# Mapping a nanobody interface on a YbjN domain-containing protein

The binder covers one face of a β-sheet in the target together with the loops at its edge. The strands offer a mixed surface of greasy side chains, a glutamate, an arginine and several histidines, while the loops contribute prolines and a further hydrophobic patch. The target is the YbjN domain-containing protein of *Corynebacterium argentoratense*, and the binder is a nanobody, a single antibody domain that makes contact mainly through its CDR loops. All structures and all changes in binding given here were computed; none was measured in the laboratory.

Target sequence: MPTNSTNDSAHPDACTPVDAERIRAFTYKLGVTATLNGSTVAYAYPEATFGFSVLDIPQQPQQLVSEAVWSSAVPTQDAPLVLAACNEWNLHNITPALHFIEPGGDHAGYLALRMHRSAIVDAGLSDNQLGAFITTTIELGRRCCAWLETQLPNAINAADVKGQ

Starting binder sequence: QVQLQESGGGLVQPGGSLRLSCAASGSVFRLYYAGWYRQAPGKQREQVATITDGGTINYADSVKGRFTISRDNAKNTVYLQMNSLKPEDTAVYYCNAVLSTYTPFIQQSWGQGTQVTVSS

Here is the predicted structure of the unmutated complex.
Amino acid sequence: MPTNSTNDSAHPDACTPVDAERIRAFTYKLGVTATLNGSTVAYAYPEATFGFSVLDIPQQPQQLVSEAVWSSAVPTQDAPLVLAACNEWNLHNITPALHFIEPGGDHAGYLALRMHRSAIVDAGLSDNQLGAFITTTIELGRRCCAWLETQLPNAINAADVKGQ
Amino acid sequence: QVQLQESGGGLVQPGGSLRLSCAASGSVFRLYYAGWYRQAPGKQREQVATITDGGTINYADSVKGRFTISRDNAKNTVYLQMNSLKPEDTAVYYCNAVLSTYTPFIQQSWGQGTQVTVSS
């Protein structure tokens, strides 16, 4: 019977502010070690690293943002295939948004593929909502990576790129 | 880590113009926010102009109509065009950005500042 003070009761469905510590707490449910770098909590999987950050930008509602980096790199001569893959994925999938960049430097000659998702969280999230965001982001991102493996035959592990 | 470098400051007469640049060094994936701030001696740092990833722009009342913020994502550079400069605009101008890099980490970074002096 919840006749106690609201300050003395924690309810898993209560919406509370999202921060890095709440995000990091999901490491045990995911079974993957979390890495904290600044305000970003990252979960590394064989095919991608998923970073989660809370953004506070002036005059904008607070956002929870996920960016993920596919662990493979694609030679730049395959840019037409990468463009077509990104377009095809984004045409049929609301999330994650799929993009590519040319990082340069030690990765010169290669493209990197990245996934993005965000949600407005300035009213907070319950633990169930936060957990759902994290787990679905990772699940859908890993599906995107598996799909990319079927589309980009010349992709190699980014760790094998020159300068590694 | 991405570093921000301002340039374009200097000495100019009242009514003159300057264009400040803020260039990000390193591999930037996405620029979520950039802003210009200024601090005159003995005063608090104040927001001058800001631009978001979605293109929302805000200006301090004291610079509206005279200053224009813009960005060039290909160069990872943010600009502040300052026209009709007044002695009251004299300050060190700082660039601030929230961005992500090749690794999926989001950073908030400040530049070192560039001096703008408006005097006859």

Residues are numbered sequentially along each chain as shown, not by an antibody scheme. In the starting model, CDR1 of the binder lay over target E67, I101, R114 and H116, with Y33 reaching the target loop at I57 and P58. CDR3 supplied most of the remaining contacts, from S100 beside target E67 to I106 among target S53, L55 and V65. CDR2 added only T52, against target Q60.

## S100P

This step replaced S100, a CDR3 serine of the binder that hydrogen-bonded to target E67. With S100P, the binder appeared in the model to bind the target far less tightly, and the starting design remained the running best. Proline's new position could not be modelled reliably. A likely reason is that proline has no hydroxyl with which to replace the serine's polar contact.

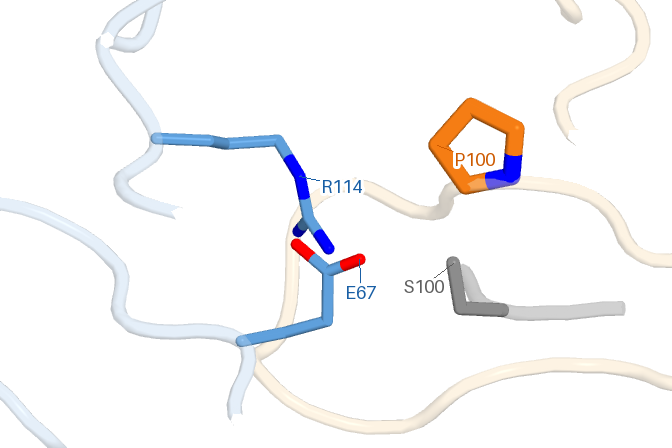
Close-up of S100P near target E67 and R114, with the old side chain gray, the new one orange and the target's residues blue. Throughout, dashed lines are the polar contacts of just the one model drawn; the text follows the consensus of the predictions, so the two can differ.

## F29N+Y32F+S100T

Three binder residues changed together. In CDR1, F29 packed against target E67, I101 and R114, and Y32 lay against L55, V65 and E67 while hydrogen-bonding to E67. In CDR3, S100 also bonded to E67. The F29N+Y32F+S100T variant of the binder was predicted to keep its affinity, roughly level with the running best, and was not carried forward. N29 now hydrogen-bonded to target E67 and H99, while F32 kept the hydrophobic contacts without the bond and T100 scarcely met the target. The new polar contacts of N29 may have offset those lost, though the substitutions were not separated.

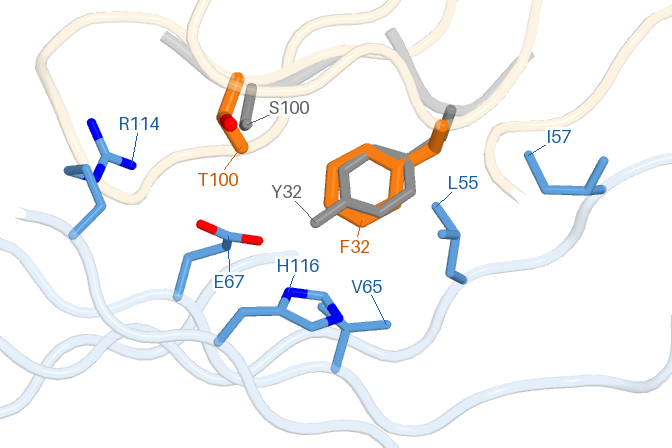
Close-up of Y32F and S100T, with target L55, I57, V65, E67, R114 and H116.

## F29M+Y32F+Y102H

This step again altered F29 and Y32, and added Y102, a CDR3 tyrosine of the binder that packed against target P103, H107 and A112 and made a backbone hydrogen bond to R114. For F29M+Y32F+Y102H, the model expected binding to fall by a wide margin, so the running best stood. None of the three new side chains was placed reliably. Y32F had been tolerated in other company, which may point towards the other two substitutions, but the step cannot divide the blame.

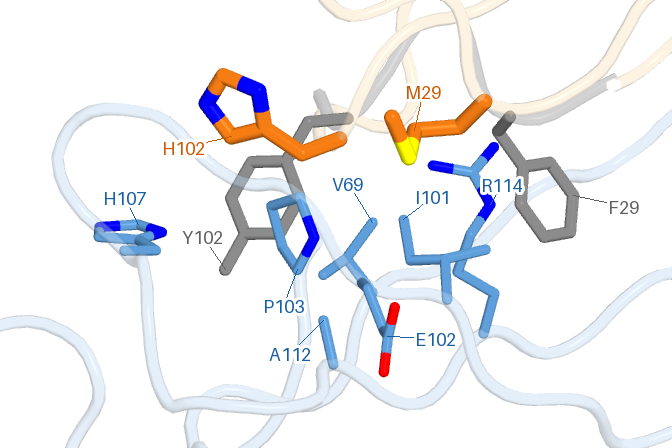
Close-up of F29M and Y102H, with target V69, I101, E102, P103, H107, A112 and R114.

## F105V

F105, in CDR3 of the binder, packed against target N37 and T40 at the edge of the interface. What was modelled here was F105V, and it appeared to leave binding to the target about unchanged; the running best was kept. V105 still touched N37 but no longer T40. The smaller hydrophobic side chain presumably preserved enough of the contact.

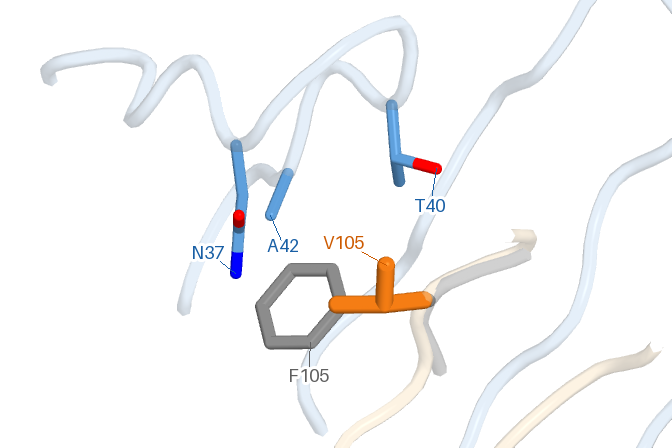
Close-up of F105V, with target N37, T40 and A42.

## R30M

The binder's R30, in CDR1, packed against target H116 and hydrogen-bonded to it. Introducing R30M was predicted to lower binding to the target, and the substitution was dropped. M30 came only marginally near target E67, H99 and R114, and two neighbouring contacts also disappeared: the bond from S27 to the backbone of P103 and the packing of F29 on E67. Methionine's uncharged side chain cannot replace arginine's hydrogen bond, which probably contributed.

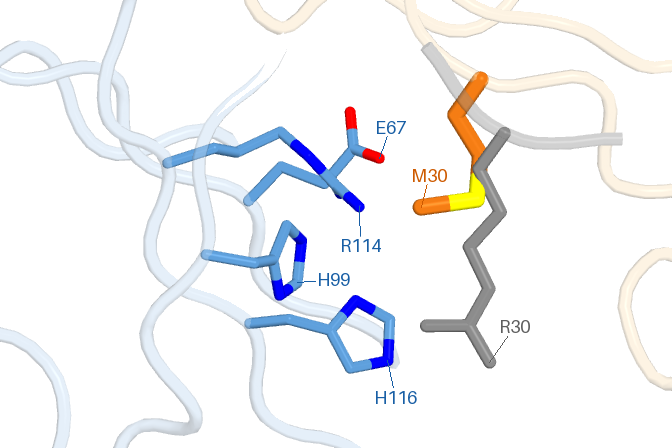
Close-up of R30M, with target E67, H99, R114 and H116.

## S27E+Y33W+T101W

Here the binder's S27 bonded to the backbone of target P103, Y33 packed on target I57 and P58, and T101 made a backbone hydrogen bond to target R114. With S27E+Y33W+T101W, this binder was predicted to grip the target much worse, and the running best was unchanged. The model gave no dependable position for any of the new residues. Two bulkier aromatic side chains and an added negative charge may have been hard to accommodate, but their effects cannot be separated.

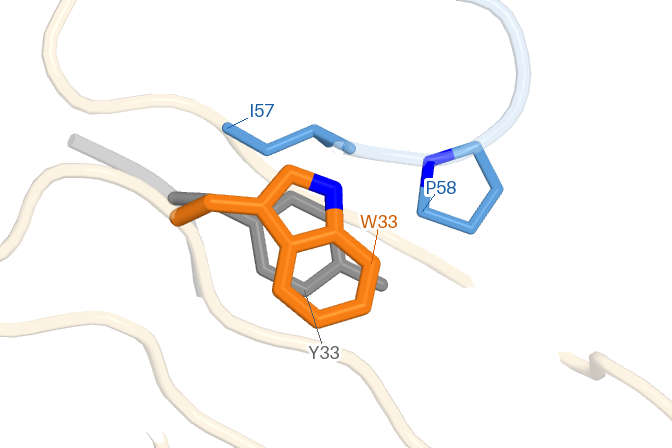
Close-up of Y33W, with target I57 and P58.

## V98L+F105W+I106T

All three substitutions fell in CDR3. The binder's V98 only grazed target L55, and F105 packed on N37 and T40. I106 packed on S53, L55 and V65 and made a backbone hydrogen bond to T40. With V98L+F105W+I106T, the binder appeared in the model to bind the target far less tightly, and the step was not kept. No new contacts could be read with confidence. Threonine is more polar than isoleucine and so less suited to the greasy surroundings of position 106, a possible reason that this combination does not isolate.

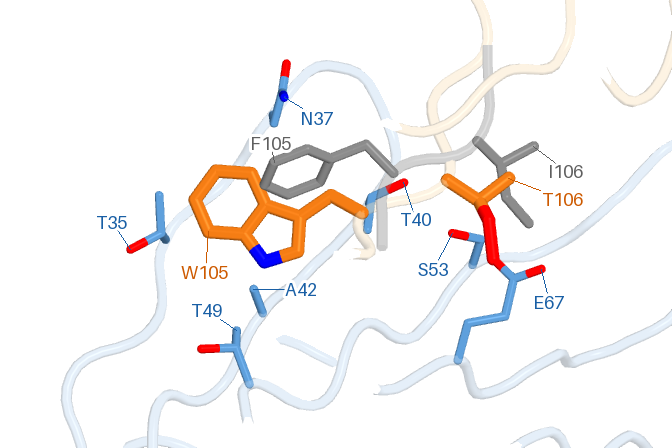
Close-up of F105W and I106T, with target T35, N37, T40, A42, T49, S53 and E67.

## T101S

T101 of the binder reached target R114 through its backbone, not its side chain. The T101S variant of the binder was predicted to gain affinity and became the running best. S101 kept the backbone bond. Elsewhere, S27 now packed on target P103 and V98 on I57, while R30 lost its bond to H116. These mixed changes do not clearly explain the gain.

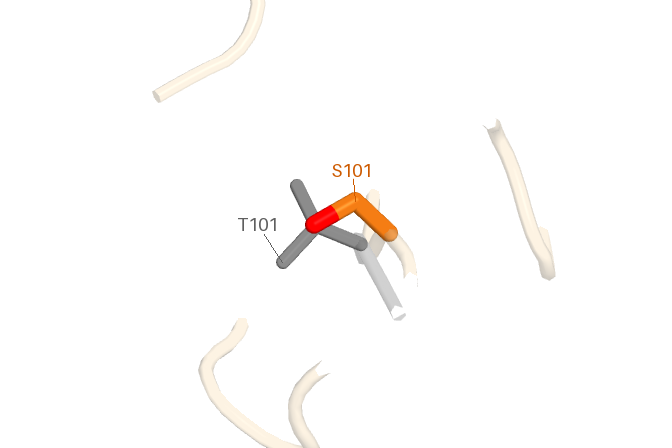
Close-up of T101S, where no target residue is close enough to be drawn.

## Y102F

From the T101S design, this step removed only the hydroxyl of the binder's Y102, which packed on target P103, H107 and A112 and made a backbone bond to R114. For Y102F, the model expected binding to fall, and the running best was retained. F102 kept the backbone bond and its packing on P103 and H107 but lost A112; V98 also left I57. The result suggests that the tyrosine's polar hydroxyl was useful here.

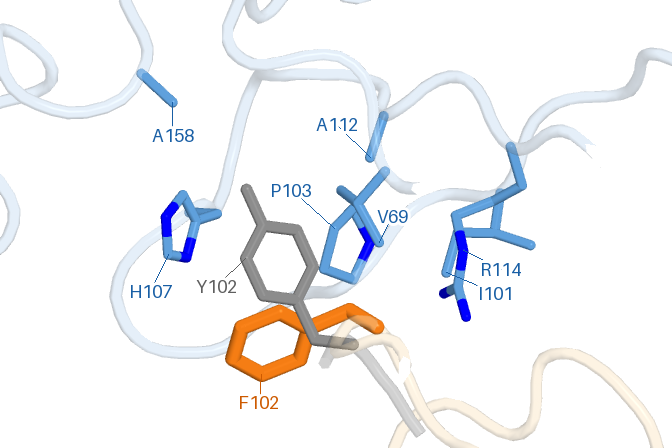
Close-up of Y102F, with target V69, I101, P103, H107, A112, R114 and A158.

## S100N

The binder's S100 was still hydrogen-bonded to target E67. What was modelled in this step was S100N, and it appeared to impair binding to the target severely; serine was kept. N100 only brushed E67 and R114. V98 gained packing on L55, but S27 lost P103, and F29 lost both E67 and R114. The larger amide side chain seems a poor substitute for serine's small hydroxyl, although a lost bond at position 100 had been tolerated when S100T came with two other substitutions.

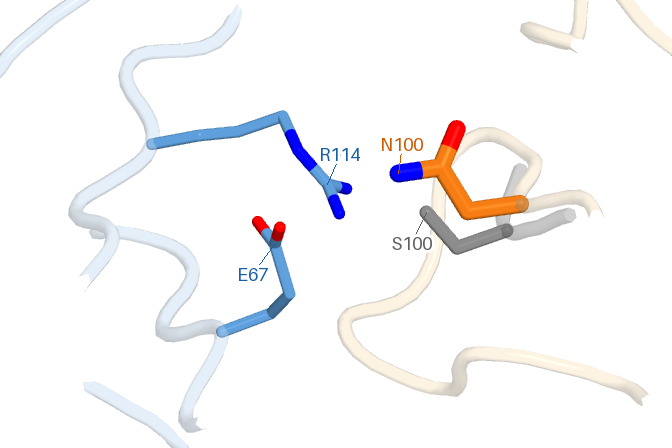
Close-up of S100N, with target E67 and R114.

## Y33D+T103E+I106V

The binder's Y33 packed on target I57 and P58, and T103 lay at the margin of E67, V69 and R114. I106 packed on S53, L55, V65 and E67, with its backbone bonded to T40. Introducing Y33D+T103E+I106V was predicted to lower binding to the target greatly, so the running best stood. The new side chains had no trustworthy placement. A negative charge at 103, close to acidic E67, could plausibly be repelled, but three substitutions were made at once.

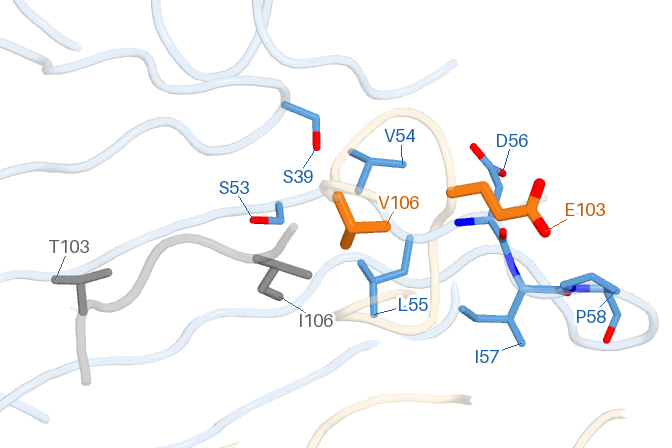
Close-up of T103E and I106V, the variant laid onto the earlier design's pose, with target S39, S53, V54, L55, D56, I57 and P58.

## I106V

This step tested the valine at position 106 alone, against the same target contacts. With I106V, this binder was predicted to grip the target worse, though the drop was smaller than for the preceding combination; isoleucine was retained. V106 kept its backbone bond to T40 and its packing on S53 and L55 but lost V65 and E67, while V98 lost I57. Valine's shorter side chain probably filled the site less well.

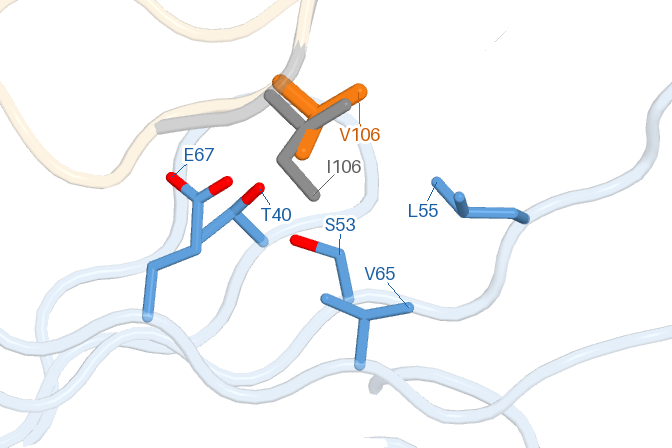
Close-up of I106V, with target T40, S53, L55, V65 and E67.

## I106P

The same binder isoleucine was next exchanged for proline. With I106P, the binder appeared in the model to bind the target less tightly, and the running best did not change. P106 still packed on target S53, L55 and E67, but its backbone bond to T40 and its contact with V65 were gone, as was V98's with I57. Proline's rigid ring may not have suited the backbone contact.

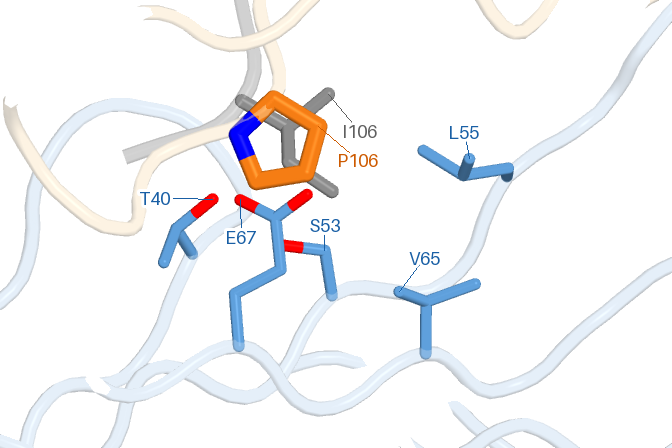
Close-up of I106P, with target T40, S53, L55, V65 and E67.

## S101Q

The binder's S101, introduced earlier, met target R114 through its backbone alone. The S101Q variant of the binder was predicted to gain affinity and replaced the running best. Q101 kept the same backbone bond, and no other contact changed, so the contacts do not account for the improvement.

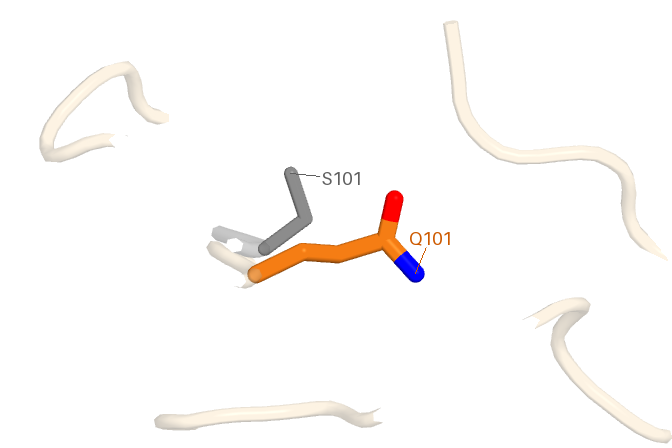
Close-up of S101Q, where no target residue is close enough to be drawn.

## P104L

P104, in CDR3 of the binder, packed on target T49, E67 and V69. For P104L, the model expected binding to fall steeply, and proline was kept. L104 held no lasting contact with the target. Y102 gained I101, but S27 lost P103, F29 lost E67 and Y32 lost V65. Leucine is bulkier and more flexible than proline, which may explain why it did not settle in the same place.

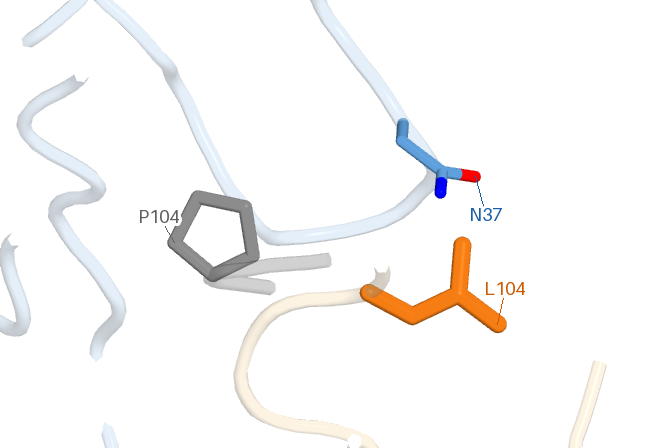
Close-up of P104L, the old binder laid onto the new pose, with target N37.

## F29M+F105V+Q108D

The binder's F29 packed on target E67, H99, I101, R114 and H116, and F105 on N37, T40 and A42; Q108 made no steady contact. What was modelled in this step was F29M+F105V+Q108D, and it appeared to enhance binding to the target, making it the running best. M29 kept only I101 and R114, V105 kept N37 and T40, and D108 remained without steady contact. The contacts do not explain the gain, and no single substitution can be credited.

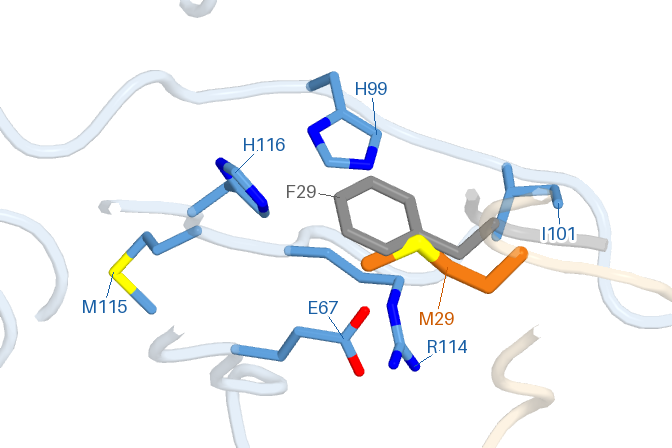
Close-up of F29M, with target E67, H99, I101, R114, M115 and H116.

## The resulting design

The overall best was the last running best, which carried F29M, T101Q, F105V and Q108D relative to the start. It was predicted to bind far more tightly than the starting design, through a confidently modelled interface.

Final binder sequence: QVQLQESGGGLVQPGGSLRLSCAASGSVMRLYYAGWYRQAPGKQREQVATITDGGTINYADSVKGRFTISRDNAKNTVYLQMNSLKPEDTAVYYCNAVLSQYTPVIQDSWGQGTQVTVSS

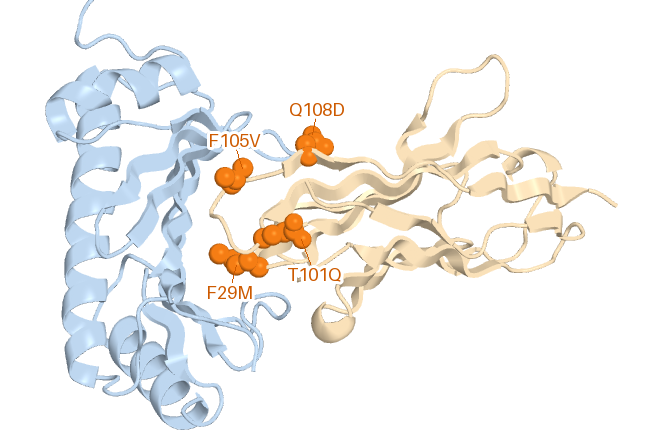
The whole final complex, with the target pale blue, the binder pale orange and the side chains that differ from the start shown as orange spheres.

## What this target wants from a binder

The predictions favored a binder that kept a small serine at position 100, beside target E67. Proline and asparagine there were each costly alone, while threonine was tolerated only in a combination. They also favored proline at 104, against T49, E67 and V69, and an isoleucine at 106 that reached S53 and V65 while its backbone met T40. Valine and proline at 106 each weakened predicted binding.

Tyrosine suited position 102, near P103, H107 and A112, better than phenylalanine, and arginine suited position 30, facing H116, better than methionine. Y33, over I57 and P58, is best kept as a precaution, since its replacements were tried only in combinations that failed.

Other positions were more permissive. At 101, where the backbone made the contact, serine and then glutamine were favored, whereas tryptophan appeared only in a failed combination. Valine was acceptable at 105. Methionine at 29 featured in both a failed and a successful combination, so its own effect remains open, as does that of aspartate at 108. The predictions advise against disturbing the core of CDR3, and adding negative charge near E67 looks risky, though that was never tested alone.